# Mutating a helical minibinder against a sigma factor 70 region 4 domain protein

The starting design was a 70-residue, three-helix minibinder modelled against an RNA polymerase sigma factor 70 region 4 type 2 domain-containing protein from Alphaproteobacteria.

Target: MTASSAADGPIGNEGGCGDPADPPCDFDDAELEAILREFIGTLIGLLQPHCAEVVWRAEILDQTPPEIAQEMKLSERTVTERLRAGRSALLHLVMMTLQPPSEA

Starting design: PPFFFNYSYLFRLIGNIIIIRQILHSPNRKKLKRLIRRFFRKAIADAAGSAEAEELEELLEELLEFLDED

This is the structural model for those sequences.
């Protein structure tokens, strides 16, 4: 016995998803992680440039602070300070984009 | 340098914001919330013991409460 697409619910209404017109209803964790990383990656570009590069290397490229310091010719202290500032600014950007303002 | 400000970058940024907001209004909302929390736990741990860490924890907890309550 197959329940057809006809409304077989108690009140003849259901919230199934499967229409290809809208984004997929169900992403696996890897797909969501890629989407989040792309979103965060574009937000990183709003940071001050020297913070943006350090944060990108740490979060997207998975470089360690010593590796970042060596490649950018900076002290590890400077890298750590820029990471701290950049991550803080990044969190504020995410909060602003995820919390709806009362008015656009 | 990967971060040039131009109109193409701005449109990509806006598009990504729209996509994320759409996911927040979908069944994937809780999964996305969990991934966001995991991403920022590292930043908070790095700042532990500072005034910035307290402010970041408060902001993140406020966001998580907003997402969990609905």

Binder helix 1 lay along target Glu38, Phe39 and Thr42 and reached Thr97 and Leu98. Helix 2 covered target Leu32 and Leu36 and placed two phenylalanines against a hydrophobic patch including Ile40, Leu90, Leu91 and Val94. Helix 3 followed the target from Arg84 to Pro100.

All structures and outcomes here were computed, and none was measured in a laboratory. Each candidate was made by mutating the template, the best binder so far, and was compared with it.

## Phe5Tyr, Ile20Gln, Phe40Ala and Asp46Asn

This candidate ranked far worse, and no reliable pose emerged. In the template, binder Phe5 had touched target Leu46, Ile20 had met target Phe39 and Leu98, Phe40 had covered the hydrophobic patch, and Asp46 had paired with target Arg87. Shrinking Phe40 and making position 20 polar probably cost nonpolar contact, though neither change was isolated.

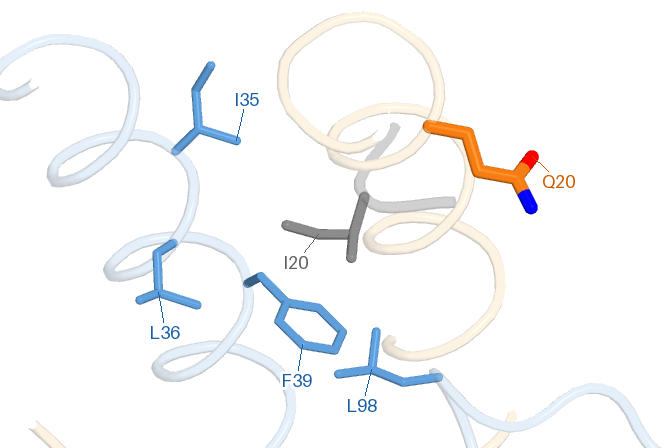
Ile20Gln near target Phe39 and Leu98, with the variant laid onto the earlier pose; close-ups show old side chains in gray, new ones in orange and target residues in blue. In every panel, a dashed line is a polar contact in that particular model; the description keeps to bonds found in a majority of the models.

## Ile20Leu and Leu32Phe

The modelled interface deteriorated with this pair. Binder Leu20 still met target Phe39 and Leu98, and Phe32 touched target Leu32 as well as Leu36. However, binder Leu13, Leu24 and Ile36 lost hydrophobic contacts, suggesting that the reshaped side chains disturbed the fit elsewhere.

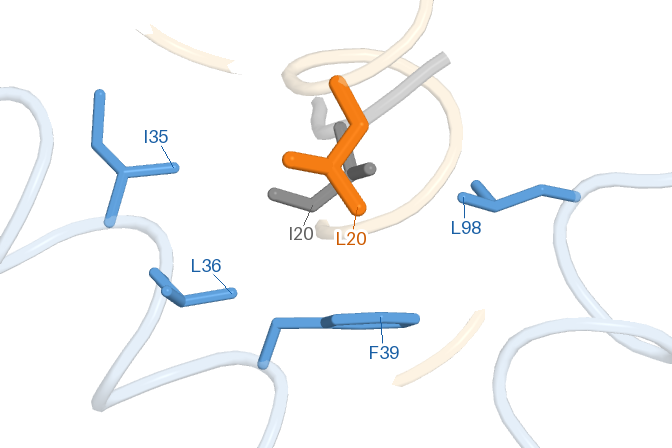
Ile20Leu beside target Ile35, Leu36, Phe39 and Leu98.

## Asn16His, Arg21Gly, Asn28Ile and Phe39Tyr

Together these ranked far worse and left the binder's placement uncertain. Binder Asn16 had hydrogen-bonded to target Thr42 and the Glu38 backbone, while Arg21 and Asn28 had bonded to the backbone of target Thr97 and Phe27, respectively. Binder Phe39 had rested against target Ile40, Glu59 and Leu90. Altered hydrogen bonding, a helix-weakening glycine or the added hydroxyl could each have contributed.

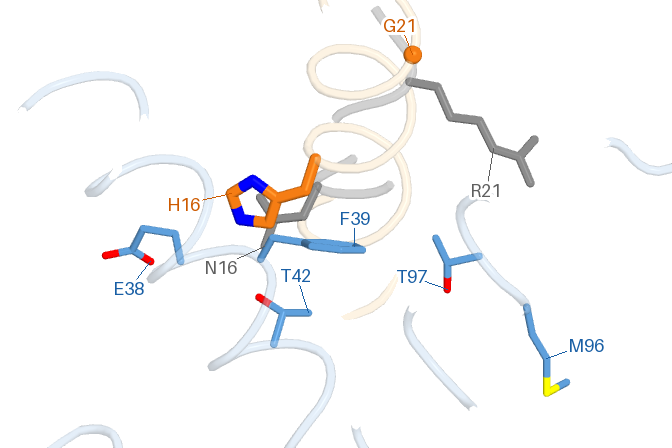
Asn16His and Arg21Gly with target Glu38, Phe39, Thr42 and Thr97.

## Arg21Tyr, Asn28Glu, Arg38Glu and Ser50Gly

The ranking hardly moved. Binder positions 21 and 28 lost their hydrogen bonds, position 38 lost its salt bridge to target Glu33, and Gly50 no longer grazed target Arg84. Binder Glu28 also sat near the like-charged target Asp26. Either these polar contacts were dispensable or gains elsewhere, such as a bridge from binder Lys31 to target Asp29, compensated.

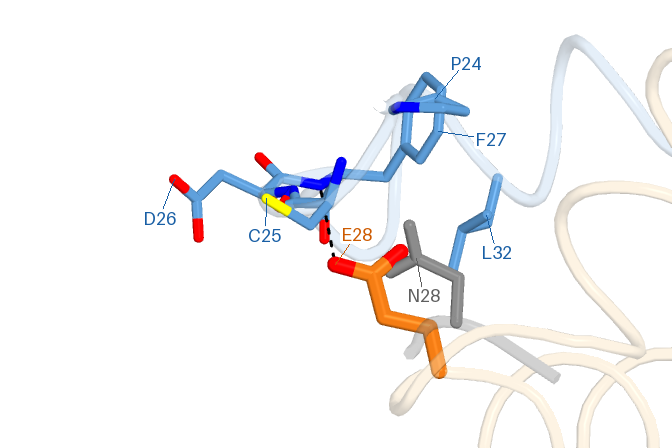
Asn28Glu beside target Cys25, Asp26 and Phe27.

## Ile20Val and Glu52Asp

Shortening these two side chains left the modelled interface about level. Binder Val20 still reached target Phe39 and Leu98, and Asp52 kept the salt bridge to target Arg84. Each retained its predecessor's chemistry, which may explain the tolerance.

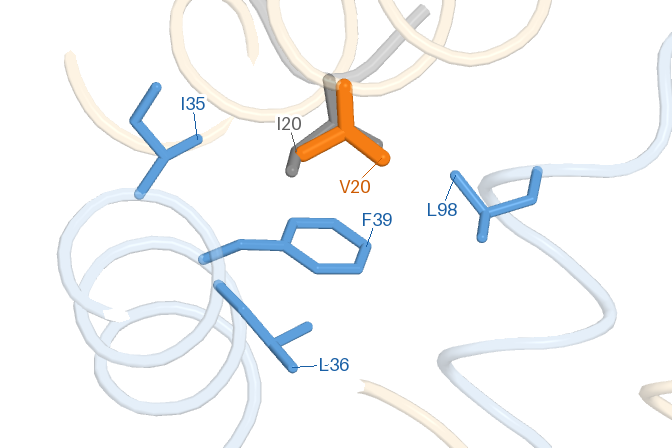
Ile20Val among target Ile35, Leu36, Phe39 and Leu98.

## Leu35Ser and Leu63Gln

This candidate ranked much like the template. Binder Ser35 kept contact with target Leu32 but not Glu33, and Gln63 lay against target Met95 as the leucine had. Binder Ile36 and Leu64 picked up target Val94 and Met95, respectively, perhaps making up for the lost hydrophobic surface.

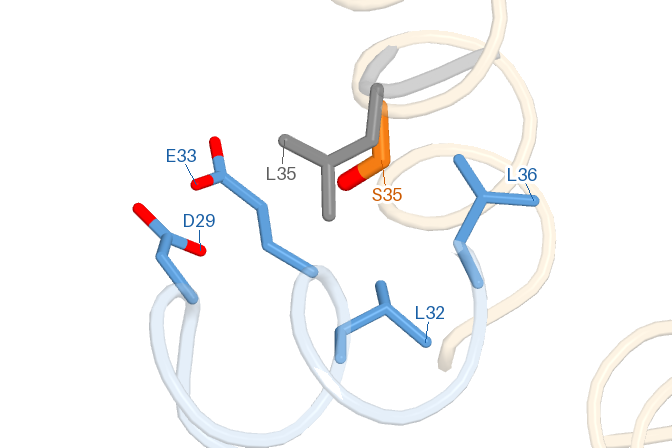
Leu35Ser near target Asp29, Leu32, Glu33 and Leu36.

## Phe3His and Leu56Phe

These mutations made no appreciable difference. Binder Phe3 had contacted target Gly45, Ala52 and Trp56, whereas histidine only brushed Gly45. Binder Phe56 extended the leucine's contact with target Ser88 to Arg87 and Leu91. The changes may have cancelled, or neither mattered much.

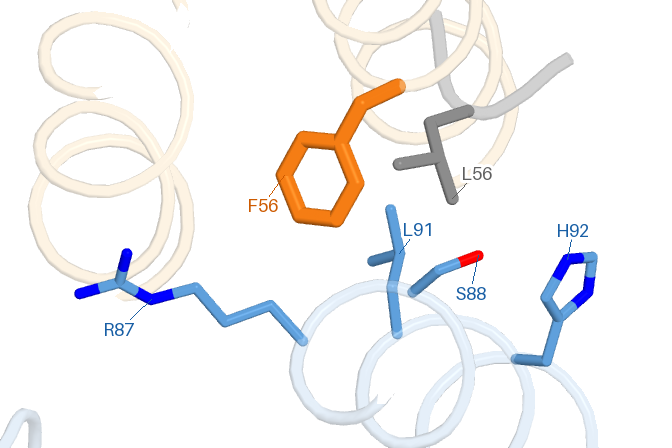
Leu56Phe alongside target Arg87, Ser88, Leu91 and His92.

## Arg12Glu, Arg21Pro, Glu52Gln and Leu63Ile

The modelled interface deteriorated sharply. Binder Glu12 nearly lost touch with target Thr42, and Pro21 gave up the bond to target Thr97. Binder Gln52 replaced the salt bridge to target Arg84 with a hydrogen bond to its backbone, while Ile63 touched target Val94 as well as Met95.

Tyrosine at position 21 had lost the same bond without an overall penalty, so proline's tendency to break helices was a likelier problem. A glutamate facing this acidic part of the target was another suspect.

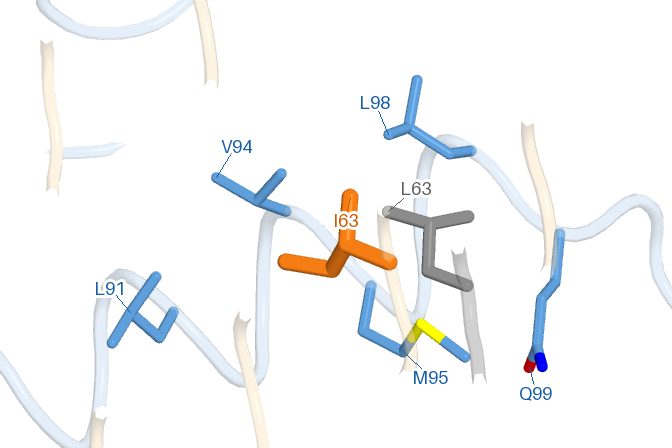
Leu63Ile near target Leu91, Val94, Met95 and Leu98.

## Ile20Trp, Ile36Trp, Arg38Lys and Phe39Trp

The result ranked far worse, with no dependable binding arrangement. Tryptophans replaced binder Ile20, which had met target Phe39 and Leu98, binder Ile36, which had met target Leu36, and binder Phe39 on the hydrophobic patch. Crowding seemed a more likely cause than Arg38Lys, which kept the positive charge that had paired with target Glu33.

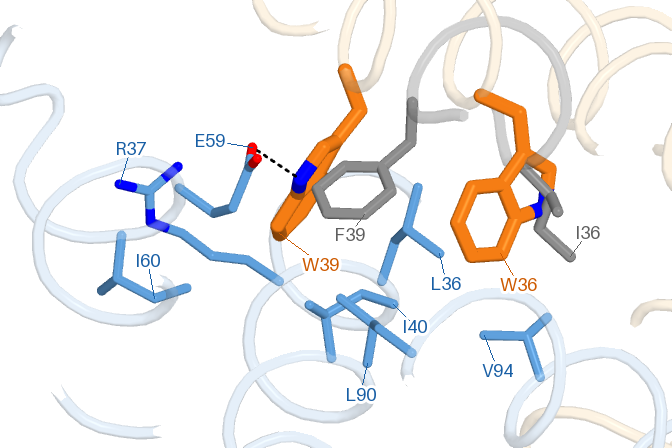
Phe39Trp and Ile36Trp with target Leu36, Ile40, Glu59 and Leu90.

## Arg38Gly, Asp46Asn, Glu55Gly and Glu62Asp

The modelled interface held steady overall. Binder positions 38 and 46 lost their salt bridges to target Glu33 and Arg87, respectively, and positions 55 and 62 had no lasting contact before or after. Those bridges appeared expendable, which also made Asp46Asn an unlikely sole cause of the first candidate's decline.

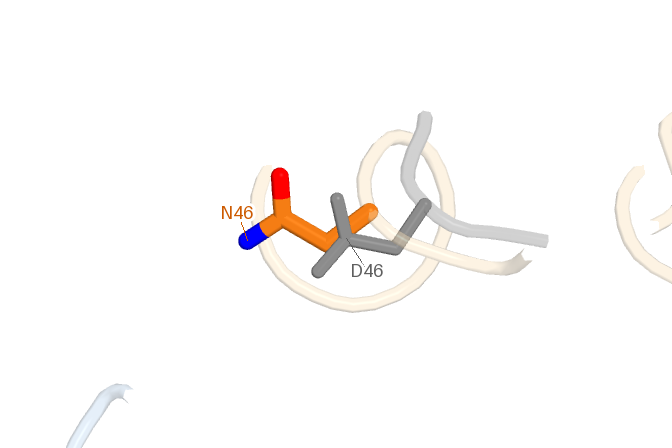
Asp46Asn, with the old binder laid onto the new pose and no target residue close enough to draw.

## Ile20Val and Phe66Val

This pair ranked better and became the template. Binder Val20 preserved the contacts with target Phe39 and Leu98, while position 66 moved from target Pro100 to Gln99. Binder Phe40 gained target Ile40, and Leu56 shifted from target Ser88 to Arg87 as Leu59 took up Ser88.

Ile20Val had been neutral alongside Glu52Asp, which pointed toward Phe66Val or the combination. The smaller side chain may have let helix 3 settle differently, but neither mutation was tested alone.

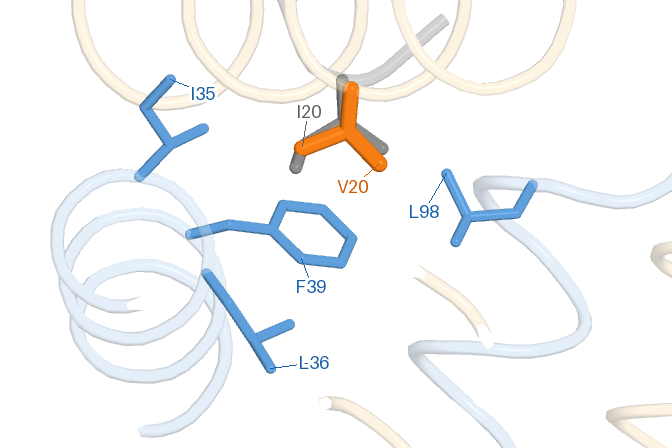
Ile20Val facing target Phe39 and Leu98, with Ile35 and Leu36 also drawn.

## Tyr9Phe and Leu63Tyr

Against the new template, this candidate ranked worse. Binder Tyr9 had hydrogen-bonded to the backbone of target Thr42 and Gly45. Phenylalanine kept the packing and added target Leu46, but lacked the hydroxyl for those bonds, a plausible cost. Binder Tyr63 kept target Met95 and exchanged Val94 for Leu91, so its bulk may also have mattered.

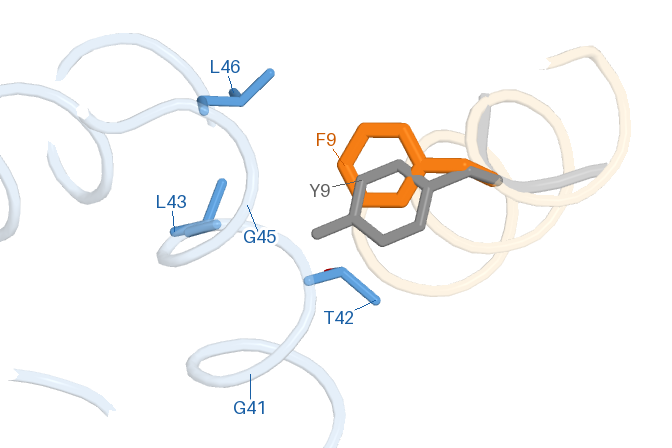
Tyr9Phe against target Thr42, Gly45 and Leu46.

## Lys31Arg and Asp70Gln

The modelled interface improved, and both mutations were carried forward. Binder Lys31 had paired with target Asp26; arginine instead bridged to Asp29 and bonded to the Phe27 backbone, while still touching target Leu32. Binder Asp70 had only grazed target Pro100, but glutamine rested on it and bonded to the Leu98 backbone.

Both new side chains offered additional hydrogen-bond donors, which probably suited accessible backbone carbonyls. Their separate contributions remained unknown.

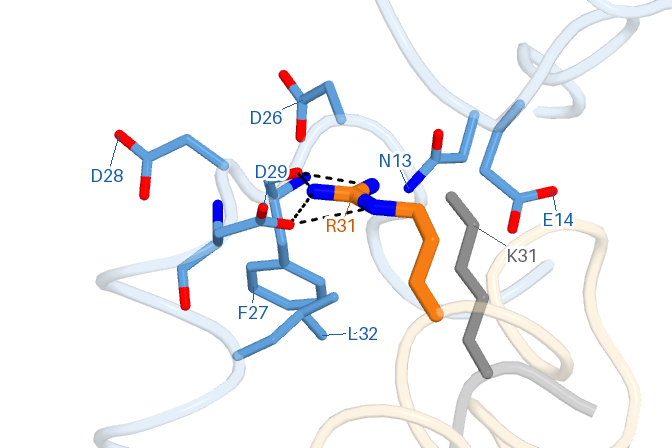
Lys31Arg beside target Asp26, Phe27, Asp29 and Leu32.

## Ile17Phe and Leu56Phe

With these aromatics, the candidate ranked worse. Binder Phe17 kept target Thr97 but lost Phe39, and nearby binder Arg21 lost its contacts with target Thr97, Leu98 and Gln99. Binder Phe56 added target Ser88 and Leu91 to Arg87. Since Leu56Phe had been tolerated in an earlier combination, a poor fit at position 17 was the likelier explanation.

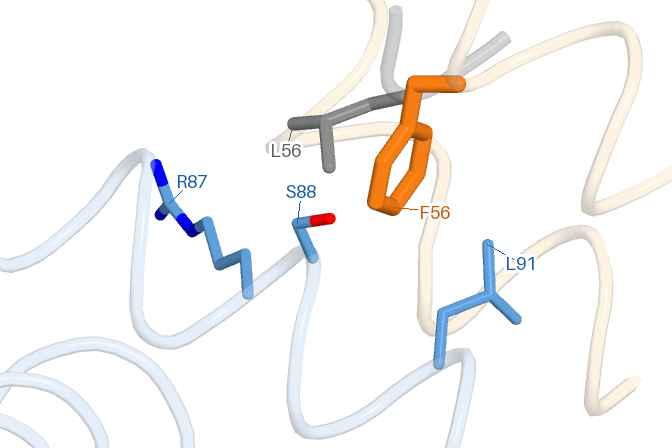
Leu56Phe with target Arg87, Ser88 and Leu91.

## Tyr9Val, Gln22Met, Leu63Ile and Glu69Ala

A large deterioration followed. Binder Val9 lost the tyrosine's backbone hydrogen bonds and scarcely reached target Thr42, and binder Arg12, Leu13 and Asn16 also lost contacts. Positions 22 and 69 stayed clear of the target, while Ile63 added target Leu91 to Val94 and Met95.

The pattern suggested that helix 1 had lost an anchor. Leu63Ile could not be excused, though, because it had also appeared in another steep decline.

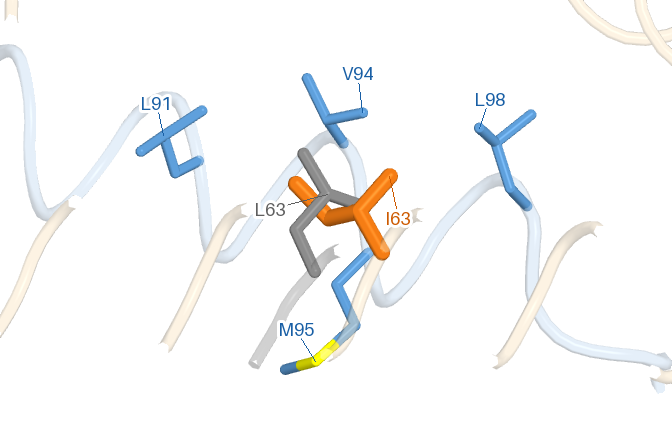
Leu63Ile facing target Leu91, Val94, Met95 and Leu98.

## Phe39Tyr and Phe40Tyr

Adding these two hydroxyls made the candidate rank far worse. Binder Tyr39 kept target Ile40 and Glu59, but Tyr40 retained only target Leu91, losing Ile40, Leu90 and Val94. A hydroxyl needs both room and a hydrogen-bond partner, and this hydrophobic patch probably offered too little of either. The contacts implicated position 40 without clearing position 39.

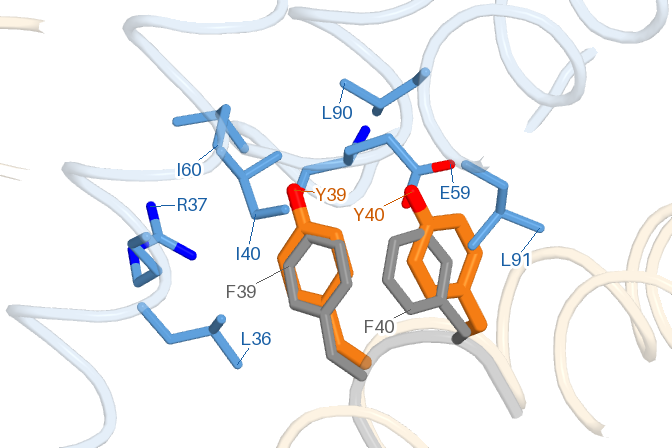
Phe40Tyr and Phe39Tyr near target Ile40, Glu59, Leu90 and Leu91.

## Leu24Phe and Leu60Ile

Here the modelled interface deteriorated greatly. Binder Phe24 lost the leucine's contact with target Leu98, whereas Ile60 sat more firmly against target Leu91. Binder Phe40 also lost target Val94, and Asn16 lost a hydrogen bond to target Glu38. Altered side-chain shapes may have shifted the helices, but the contacts did not fully explain so large a drop.

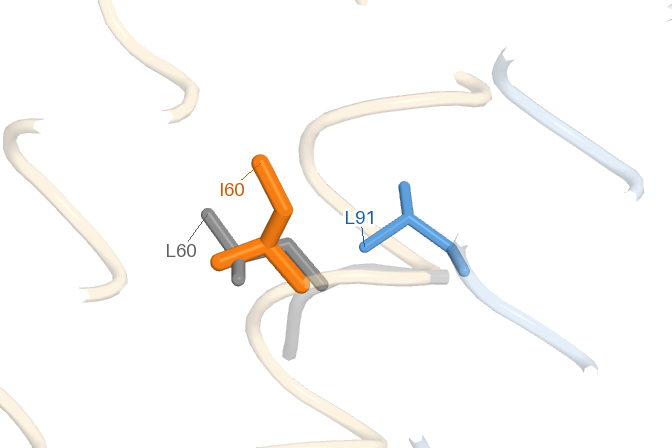
Leu60Ile next to target Leu91.

## Tyr9Ser, Arg12Tyr, Arg31Trp and Phe39Asn

This set ranked far worse and could not be placed with confidence. It removed binder Tyr9 from beside target Thr42, the Arg12 and Arg31 salt bridges to target Glu38 and Asp29, and the binder Phe39 ring that had covered target Ile40. With changes at so many contact sites, no single cause could be identified.

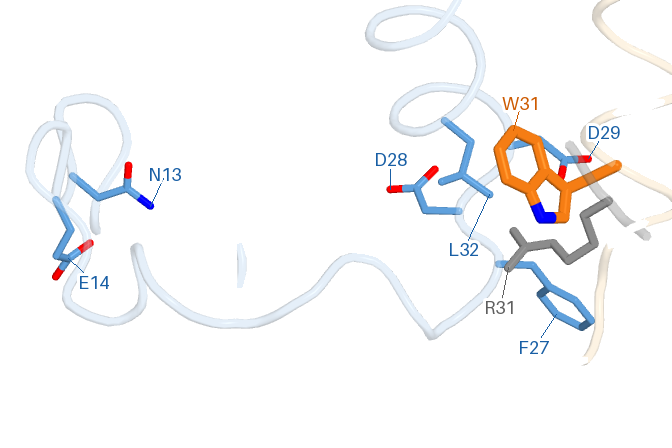
Arg31Trp near target Phe27, Asp28, Asp29 and Leu32.

## Gln22Arg, Asn28Leu, Lys42Arg and Glu52Ala

The candidate ranked better, and all four mutations were kept. Binder Leu28 lay against target Phe27, where asparagine had touched Cys25. Binder Arg42 preserved the lysine's salt bridge to target Asp62, and Ala52 still touched target Arg84 but gave up a bridge to Arg87. Position 22 made no lasting contact either way.

Leucine against an aromatic ring was a plausible gain, as was extra positive charge opposite an acidic target, but no mutation could be credited individually.

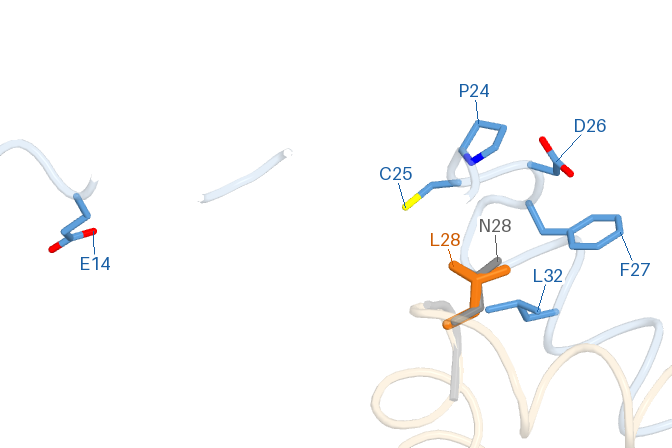
Asn28Leu beside target Cys25, Asp26 and Phe27.

## The resulting design

That candidate was the best overall. It ranked far better than the start and had a confidently predicted interface, carrying Ile20Val, Gln22Arg, Asn28Leu, Lys31Arg, Lys42Arg, Glu52Ala, Phe66Val and Asp70Gln.

Final design: PPFFFNYSYLFRLIGNIIIVRRILHSPLRKRLKRLIRRFFRRAIADAAGSAAAEELEELLEELLEVLDEQ

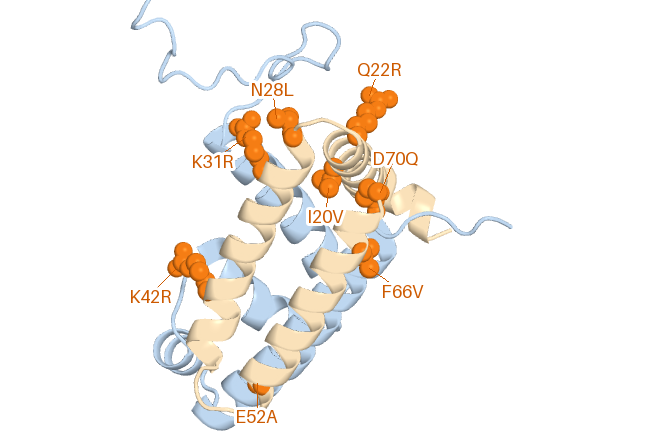
The whole final complex, with the target pale blue, the binder pale orange and side chains that differ from the start as orange spheres.

## What this target wanted from a binder

The predictions favored phenylalanines at binder positions 39 and 40, against target Ile40 and the Leu90, Leu91 and Val94 patch. They also favored modest aliphatic side chains around target Phe39, Thr97 and Leu98: isoleucine at binder position 17, valine or isoleucine at 20, and leucine at 24. Every candidate that put a larger aromatic or a more polar residue at one of these positions ranked worse, although always with other mutations present.

The favored polar contacts often reached the target's backbone. Binder Tyr9 and Asn16 anchored helix 1 along target Glu38, Thr42 and Gly45, while Arg31 and Gln70 bonded to target Phe27 and Leu98, respectively. Leucine at binder position 28 and valine at 66 also accompanied improvements. Position 63 tolerated glutamine in place of leucine, whereas isoleucine and tyrosine appeared only in declining candidates.

The starting salt bridges from binder positions 38, 46 and 52 appeared negotiable. The predictions argued most against crowding the hydrophobic core or making it polar, removing the Tyr9 hydroxyl, and placing proline within helix 1.